Designing a minibinder against a 23S rRNA methyltransferase

How can a small protein hold on to a surface that mixes an exposed strand edge, nonpolar side chains and several arginines? Backbone groups need hydrogen-bond partners, nonpolar groups need a close fit, and charges are costly to take out of water. This site on the 23S rRNA m2G1835 methyltransferase from Bacillales poses all these problems to a 63-residue minibinder.

Target sequence: MADQYFVSQPGAPSERRAVALRVRGLDVMLMTDTGVFSRHRVDYGTRLLIESMDVPERGQVLDLGCGYGPIGIAAALLQPGVQVTMVDINERAVELAKENARRLRLGRVEVYVSDGFAGLGDRRFDRVYCNPPIRAGKEQVYRLLSEAAGHLADKGQVWVVVQKKQGADSLKRELARHFREVSDVARSGGFHVYRCMEPVNLPQSPESSS

Starting binder: SDKETLKHLAKLAPIAKAQGADPYMIEFVRNPKKKTLKFSFELIETDEPVNFLLTKDGIRQLK

Predicted starting complex, target first:
Amino acid sequence: MADQYFVSQPGAPSERRAVALRVRGLDVMLMTDTGVFSRHRVDYGTRLLIESMDVPERGQVLDLGCGYGPIGIAAALLQPGVQVTMVDINERAVELAKENARRLRLGRVEVYVSDGFAGLGDRRFDRVYCNPPIRAGKEQVYRLLSEAAGHLADKGQVWVVVQKKQGADSLKRELARHFREVSDVARSGGFHVYRCMEPVNLPQSPESSS
Amino acid sequence: SDKETLKHLAKLAPIAKAQGADPYMIEFVRNPKKKTLKFSFELIETDEPVNFLLTKDGIRQLK
């Protein structure tokens, strides 16, 4: 079943696309979109985030806007004891990420459709990883990341990668309005990775009142 | 096979890196009808492709 990814079938496309992920000792292949209008360029921001991100040995982590799953799958491979949730608004992306996790036999991974945090309820995460879509616009990205502040467990962190040309400095200033610590932990290829900690201006956890 | 593909990438990645490409996330395209496998690296500074083609006759860099 899993090996059918590269096998020709009646009505199947004549070409199949995948990405080899070979960072931090990983050595795996992930299926990607095979559409005619797909980009052929490697996503350097995602690679820089995977290279830089901290993955705890245990706990809950979120790959927000997971695409075909490179970030969440990398987290699961780097720390097999962590529980990984991967969400994307795009149903095809979720299908690819599910199949990629299944092919790699990742038992602590769940993948489902969500418009940002809408499908996550009151869940809290030790890490939220995000490579926000360039086409979403600044306001959507800012809203998404401010919402992330409300979905952190105690001592949780948000990790975001952003391109310098897409306003990385402005994003850092906006993040500083929602997090007491925003660190620029990696810069390469025109991208910045920000680590955000200690959210501000949020109500206390409901569990303290129950 | 996926294992054989990754072996080819291990050989190609240092060559592509020496040309200024990112060697750590590589796109590839399999054409089962032509029995070919194309590896696409991108130069970090220019986004220009660095492509290699695997056929029954071996691997060669494309122009």

All structures and changes in binding here come from computation, not measurement. Each round compares a variant with the current lead, the best design so far, which is initially the starting binder. Mutations are always in the binder.

Round 1. Q: Does Met25Tyr+Phe28Ile help or hurt? A: It is predicted to hurt. Both positions lie on the binder's first strand. Met25 rests against target Leu21, Thr46 and Arg47, while Phe28 makes a backbone hydrogen bond with target Ala18 and touches Ala18, Val19 and Met29. The variant cannot be placed reliably on the target, and neither mutation can be blamed alone.

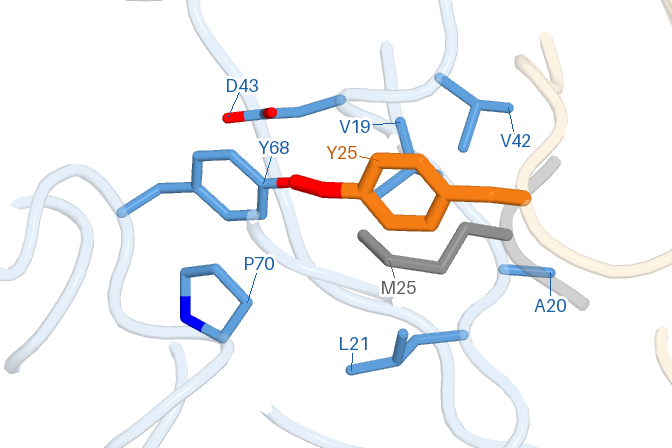
Met25Tyr near target Val19, Leu21, Val42 and Pro70, with the old side chain gray, the new one orange and target residues blue. Dashes in these pictures mark polar contacts in a single prediction; the description keeps to bonds found in a majority of the models.

Round 2. Q: Could you say whether Phe28Trp is favourable for binding? A: No, it is predicted to be very unfavourable. No dependable bound arrangement emerges. The larger indole may not fit where the phenyl ring meets target Ala18, Val19 and Met29.

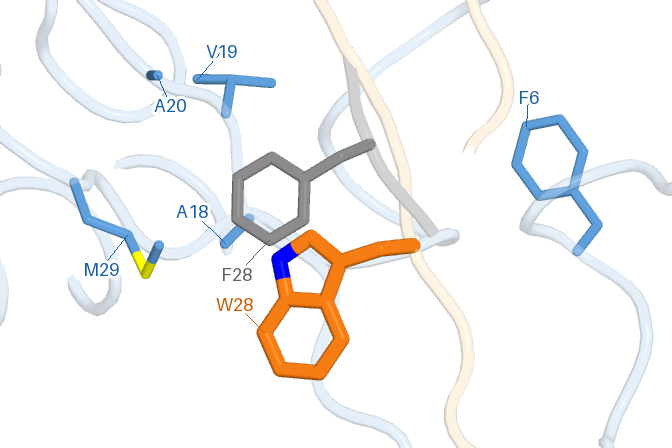
Phe28Trp beside target Ala18, Val19, Ala20 and Met29.

Round 3. Q: Is Leu6Ala+Leu9Arg predicted to strengthen or weaken binding? A: To weaken it greatly. On the binder's first helix, Leu6 contacts target Asp27 and Met29, and Leu9 contacts target Arg22. The variant's placement is uncertain. Alanine may give up useful packing, and arginine may repel target Arg22, but the effects are not separated.

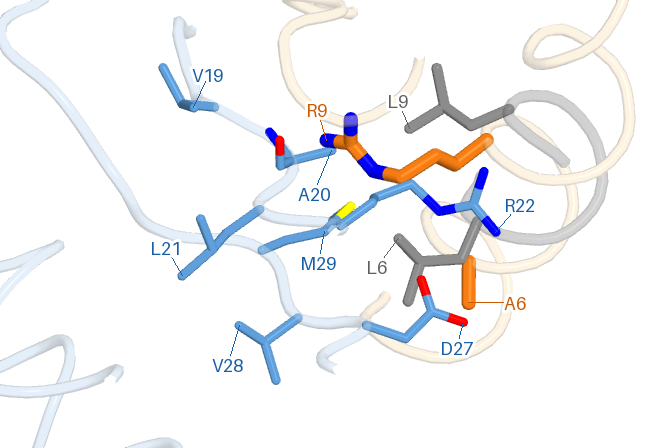
Leu6Ala+Leu9Arg laid onto the earlier design's pose, near target Arg22, Asp27 and Met29.

Round 4. Q: Does Glu27Ile help or hurt? A: It hurts predicted binding badly. Glu27, on the binder's first strand, forms a salt bridge with target Arg17. Isoleucine has no charge to offer, which may explain why no convincing complex results.

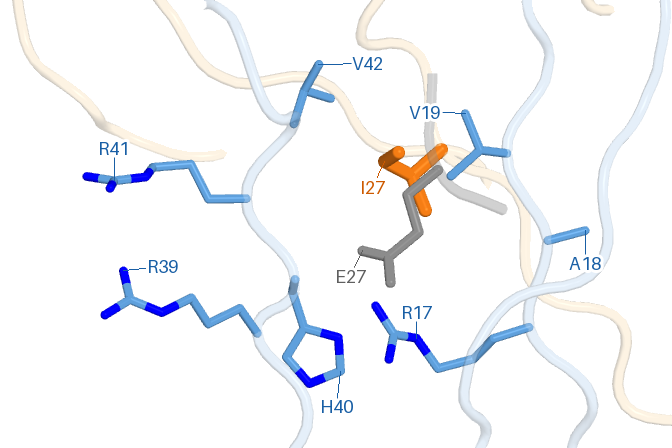
Glu27Ile overlaid on the earlier design's pose, near target Arg17, Val19 and Arg41.

Round 5. Q: Is Leu9Val+Tyr24Asp a favourable change? A: Yes, it is predicted to be favourable, and the variant becomes the current lead. Binder helix position 9 shifts its contact from target Arg22 to Ala20. In the binder's loop, Asp24 keeps tyrosine's backbone hydrogen bond to target Arg22 and its packing against Arg22 and Arg47, and adds a salt bridge to the latter. Elsewhere, binder Leu6 reaches target Ala20 and binder Asp47 pairs with target Arg39, while binder Arg30 and Asn31 lose their contacts. An acid plausibly suits these arginines, though credit belongs to the mutations jointly.

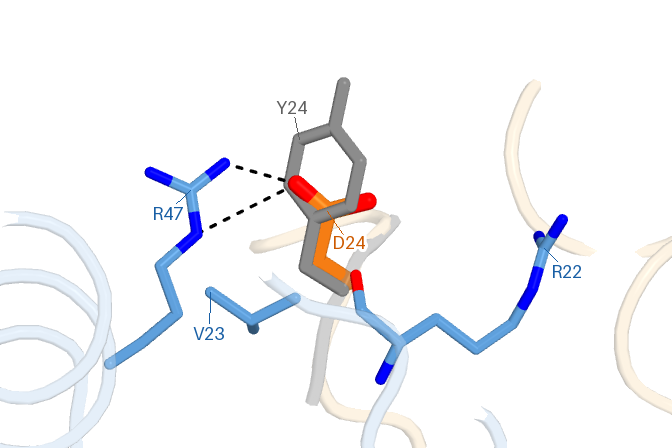
Tyr24Asp with target Arg22, Val23 and Arg47.

Round 6. Q: Is Asp47Gly expected to strengthen or weaken binding? A: To weaken it sharply. Asp47, on the binder's third strand, has a salt bridge to target Arg39 in this lead. Glycine removes the charge and leaves the binding geometry unresolved, suggesting that this lead relies on the pairing.

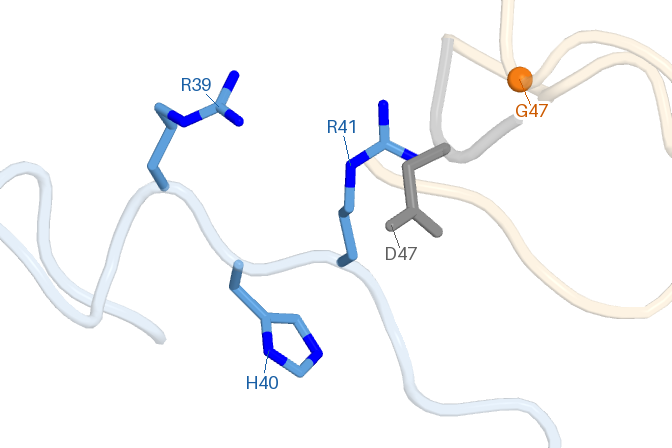
Asp47Gly near target Arg39, His40 and Arg41.

Round 7. Q: Does Arg30Glu help or hurt? A: Neither; predicted binding stays about the same, and the lead keeps Arg30. This first-strand arginine has no stable partner here, whereas glutamate makes a backbone hydrogen bond and a salt bridge with target Arg16. Losses elsewhere, including the bridge from binder Asp47 to target Arg39, may cancel the gain.

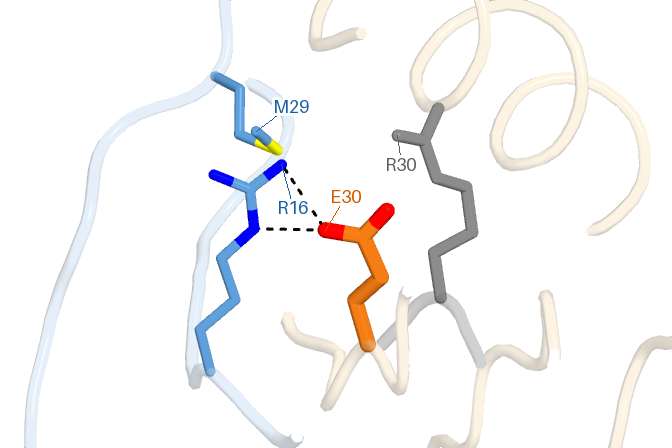
Arg30Glu with target Arg16 and Met29.

Round 8. Q: Would you call Asp47Thr favourable for binding? A: No, the prediction is strongly unfavourable. Threonine is polar but neutral, so it cannot replace the salt bridge to target Arg39, and the variant finds no trustworthy position. As with glycine, the missing charge is a likely cause in this lead.

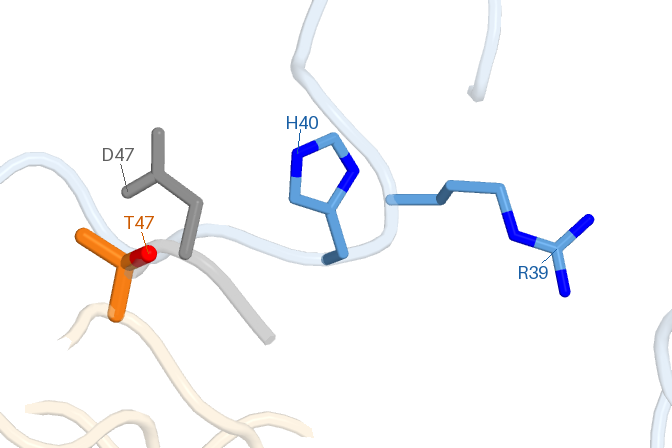
Asp47Thr beside target Arg39 and His40.

Round 9. Q: Is Met25Phe predicted to strengthen or weaken binding? A: To weaken it severely. Binder Met25 lies among target Val19, Leu21 and Arg47. The new contacts cannot be read with confidence, but a flexible chain probably fits where a rigid ring does not. That also agrees with the tyrosine variant in round 1.

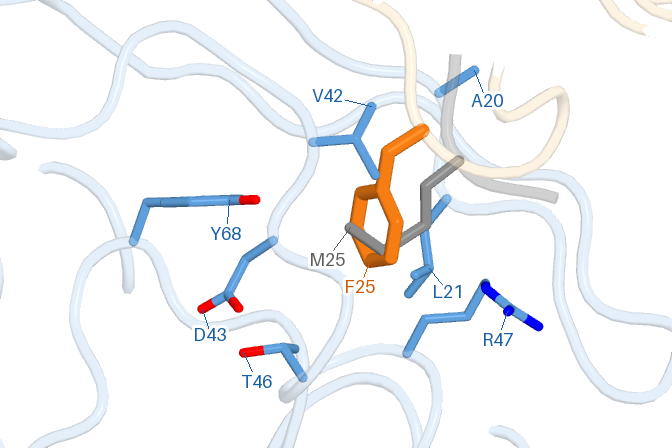
Met25Phe among target Leu21, Val42, Thr46 and Arg47.

Round 10. Q: Does Phe28Val help or hurt? A: It helps predicted binding greatly and joins the current lead. Valine retains the backbone hydrogen bond to target Ala18 and the contact with target Met29, but gives up the ring's packing against target Ala18 and Ala20. Binder Ile26 now rests on target Ala20, and binder Pro23 hydrogen-bonds through its backbone to target Arg22, although binder Asp24 and Glu27 lose some packing. A small, strand-favouring residue may let the strands settle together. The similar isoleucine in round 1 is no fair comparison, since it comes with Met25Tyr.

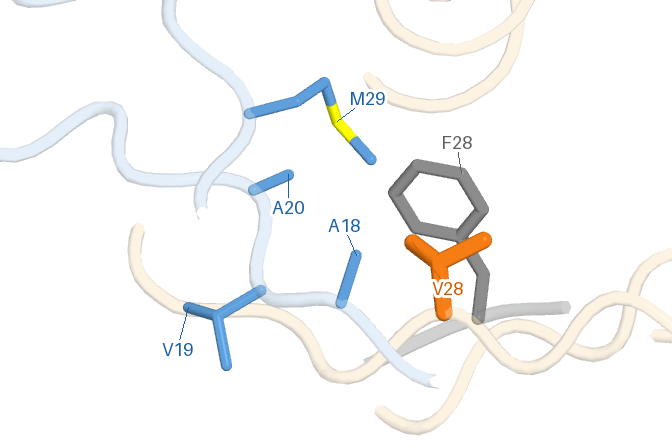
Phe28Val with target Ala18, Val19, Ala20 and Met29.

Round 11. Q: Is Thr5Trp a favourable mutation? A: It is predicted to be neutral, so Thr5 stays. Both side chains touch target Met29 from the binder's first helix, and the extra bulk finds no new partner.

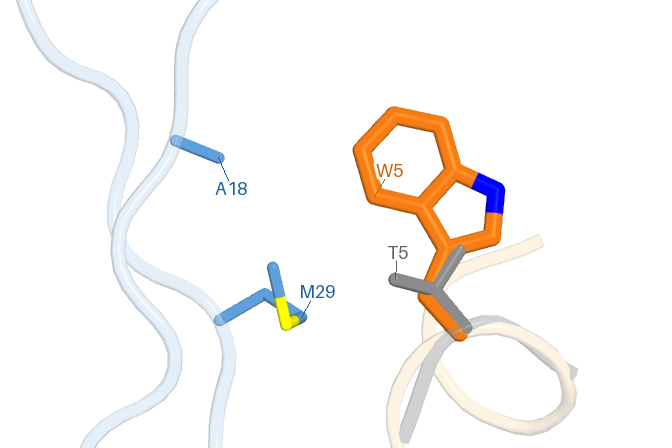
Thr5Trp near target Ala18 and Met29.

Round 12. Q: Should we expect Glu27Phe to strengthen or weaken binding? A: It is predicted to weaken it greatly. Binder Glu27 pairs with target Arg17 and lies against target His40 and Arg41; with phenylalanine, no reliable complex appears. Together with Glu27Ile, this suggests that the basic patch needs an acid more than nonpolar bulk.

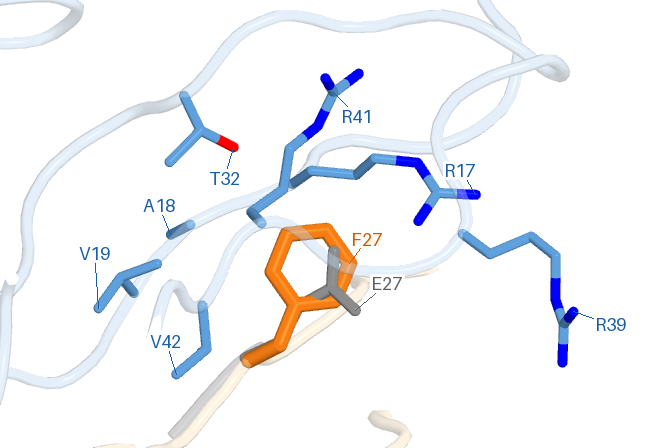
Glu27Phe placed on the earlier design's pose, near target Arg17, Val19 and Arg41.

Round 13. Q: Does Met25Gly+Ile26Pro help or hurt? A: It is computed to hurt a great deal. Glycine gains a backbone hydrogen bond to target Val42 but loses methionine's packing against target Val19, Leu21, Val42, Thr46 and Arg47. Proline preserves isoleucine's contacts with target Ala20, while binder Asp22 trades packing on target Tyr44 and Arg47 for Arg41. An emptied pocket, a strand strained by proline, or both could be responsible.

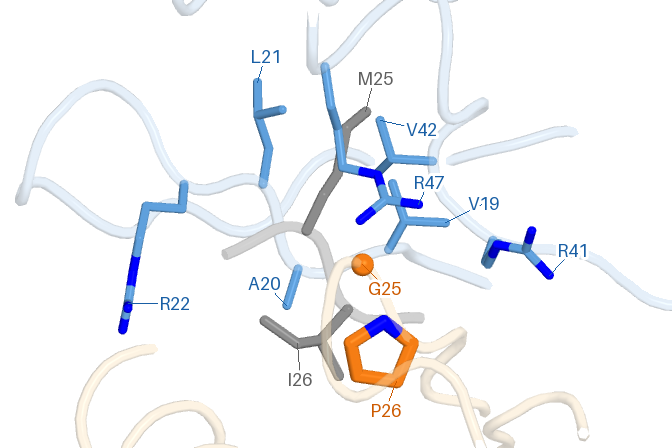
Met25Gly+Ile26Pro with target Val19, Ala20, Leu21, Val42 and Arg47.

Round 14. Q: Could you say whether Ile26Thr favours binding? A: In the prediction it is neither favourable nor harmful, and Ile26 remains. Threonine loses the packing against target Ala20 but keeps the backbone hydrogen bond. Both residues are beta-branched, so maintaining the strand may matter more here than being nonpolar.

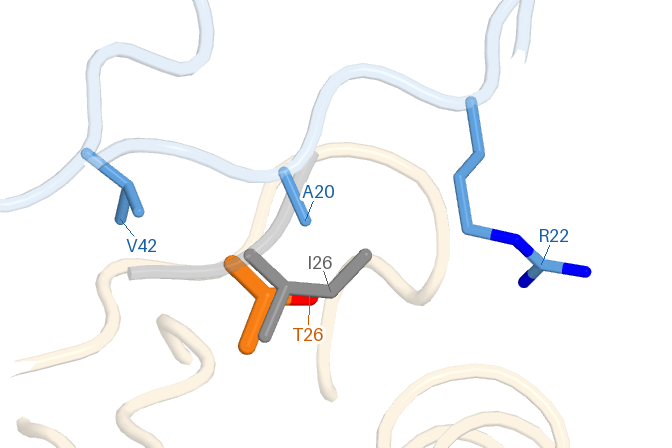
Ile26Thr near target Ala20, Arg22 and Val42.

Round 15. Q: Is Val29Phe predicted to strengthen or weaken binding? A: To weaken it markedly. Either residue touches target Glu15 and Arg17 from the first strand, so local contacts do not explain the drop. Farther away, binder Pro23 and Asp24 lose their hydrogen bond and salt bridge, respectively, to target Arg22, and binder Ile26 loses its packing. The ring may shift the strand.

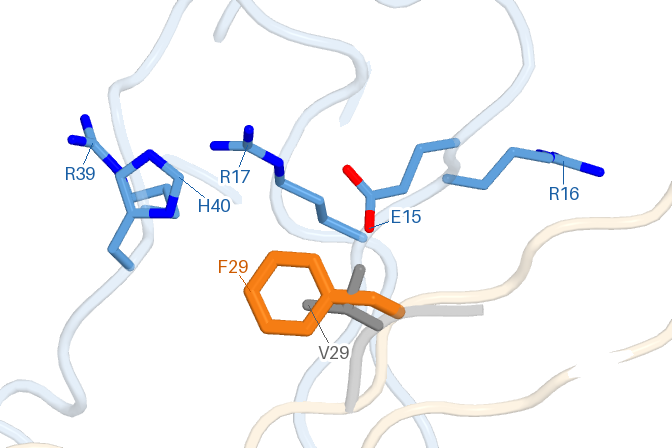
Val29Phe beside target Glu15, Arg16 and Arg17.

Round 16. Q: Does Asp47Gly help or hurt in the current lead? A: It is predicted to help, and is kept. Binder Asp47 now only grazes target His40, with no bridge to target Arg39, and glycine makes no lasting contact. This lead differs from that of round 6 only by Phe28Val, which apparently makes the acid dispensable. The contacts do not explain the improvement itself.

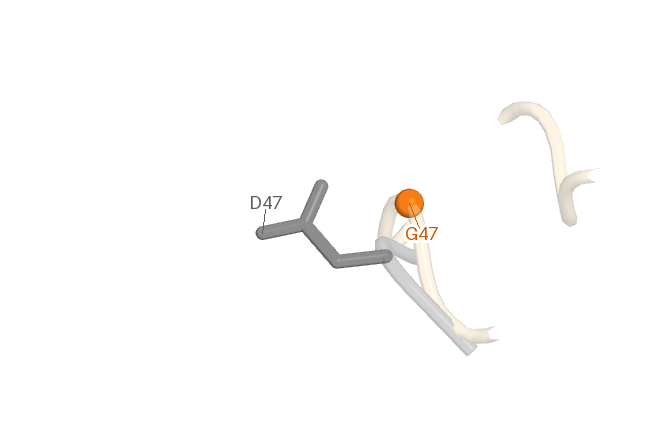
Asp47Gly, with no target residue near enough to be drawn.

The best design overall carries Leu9Val+Tyr24Asp+Phe28Val+Asp47Gly. It is predicted to bind far better than the starting binder, with a confidently modelled interface.

Final binder: SDKETLKHVAKLAPIAKAQGADPDMIEVVRNPKKKTLKFSFELIETGEPVNFLLTKDGIRQLK

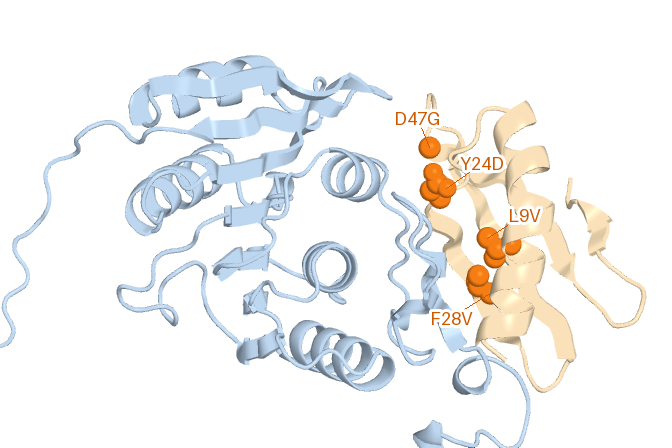
The whole final complex, with the target pale blue, the binder pale orange and side chains that differ from the start as orange spheres.

What does this target want? The predictions favour a binder whose backbone at positions 24, 26, 28 and 30 pairs with target Arg22, Ala20, Ala18 and Arg16. Along that stretch they favour flexible methionine at 25, an acid at 27 facing target Arg17, and compact valines at 28 and 29. Binder Asp22 and Asp24 complement target Arg47, while binder Leu6 and Val9 cover target Ala20, although none of these is tested alone. Binder positions 5, 26 and 30 tolerate the substitutions tried.

The predictions argue against aromatic rings at binder positions 25, 28 and 29, nonpolar residues at 27, and the combinations Leu6Ala+Leu9Arg and Met25Gly+Ile26Pro. At binder position 47 they favour aspartate while it pairs with target Arg39, and glycine in the Val28 design, where that pairing is absent.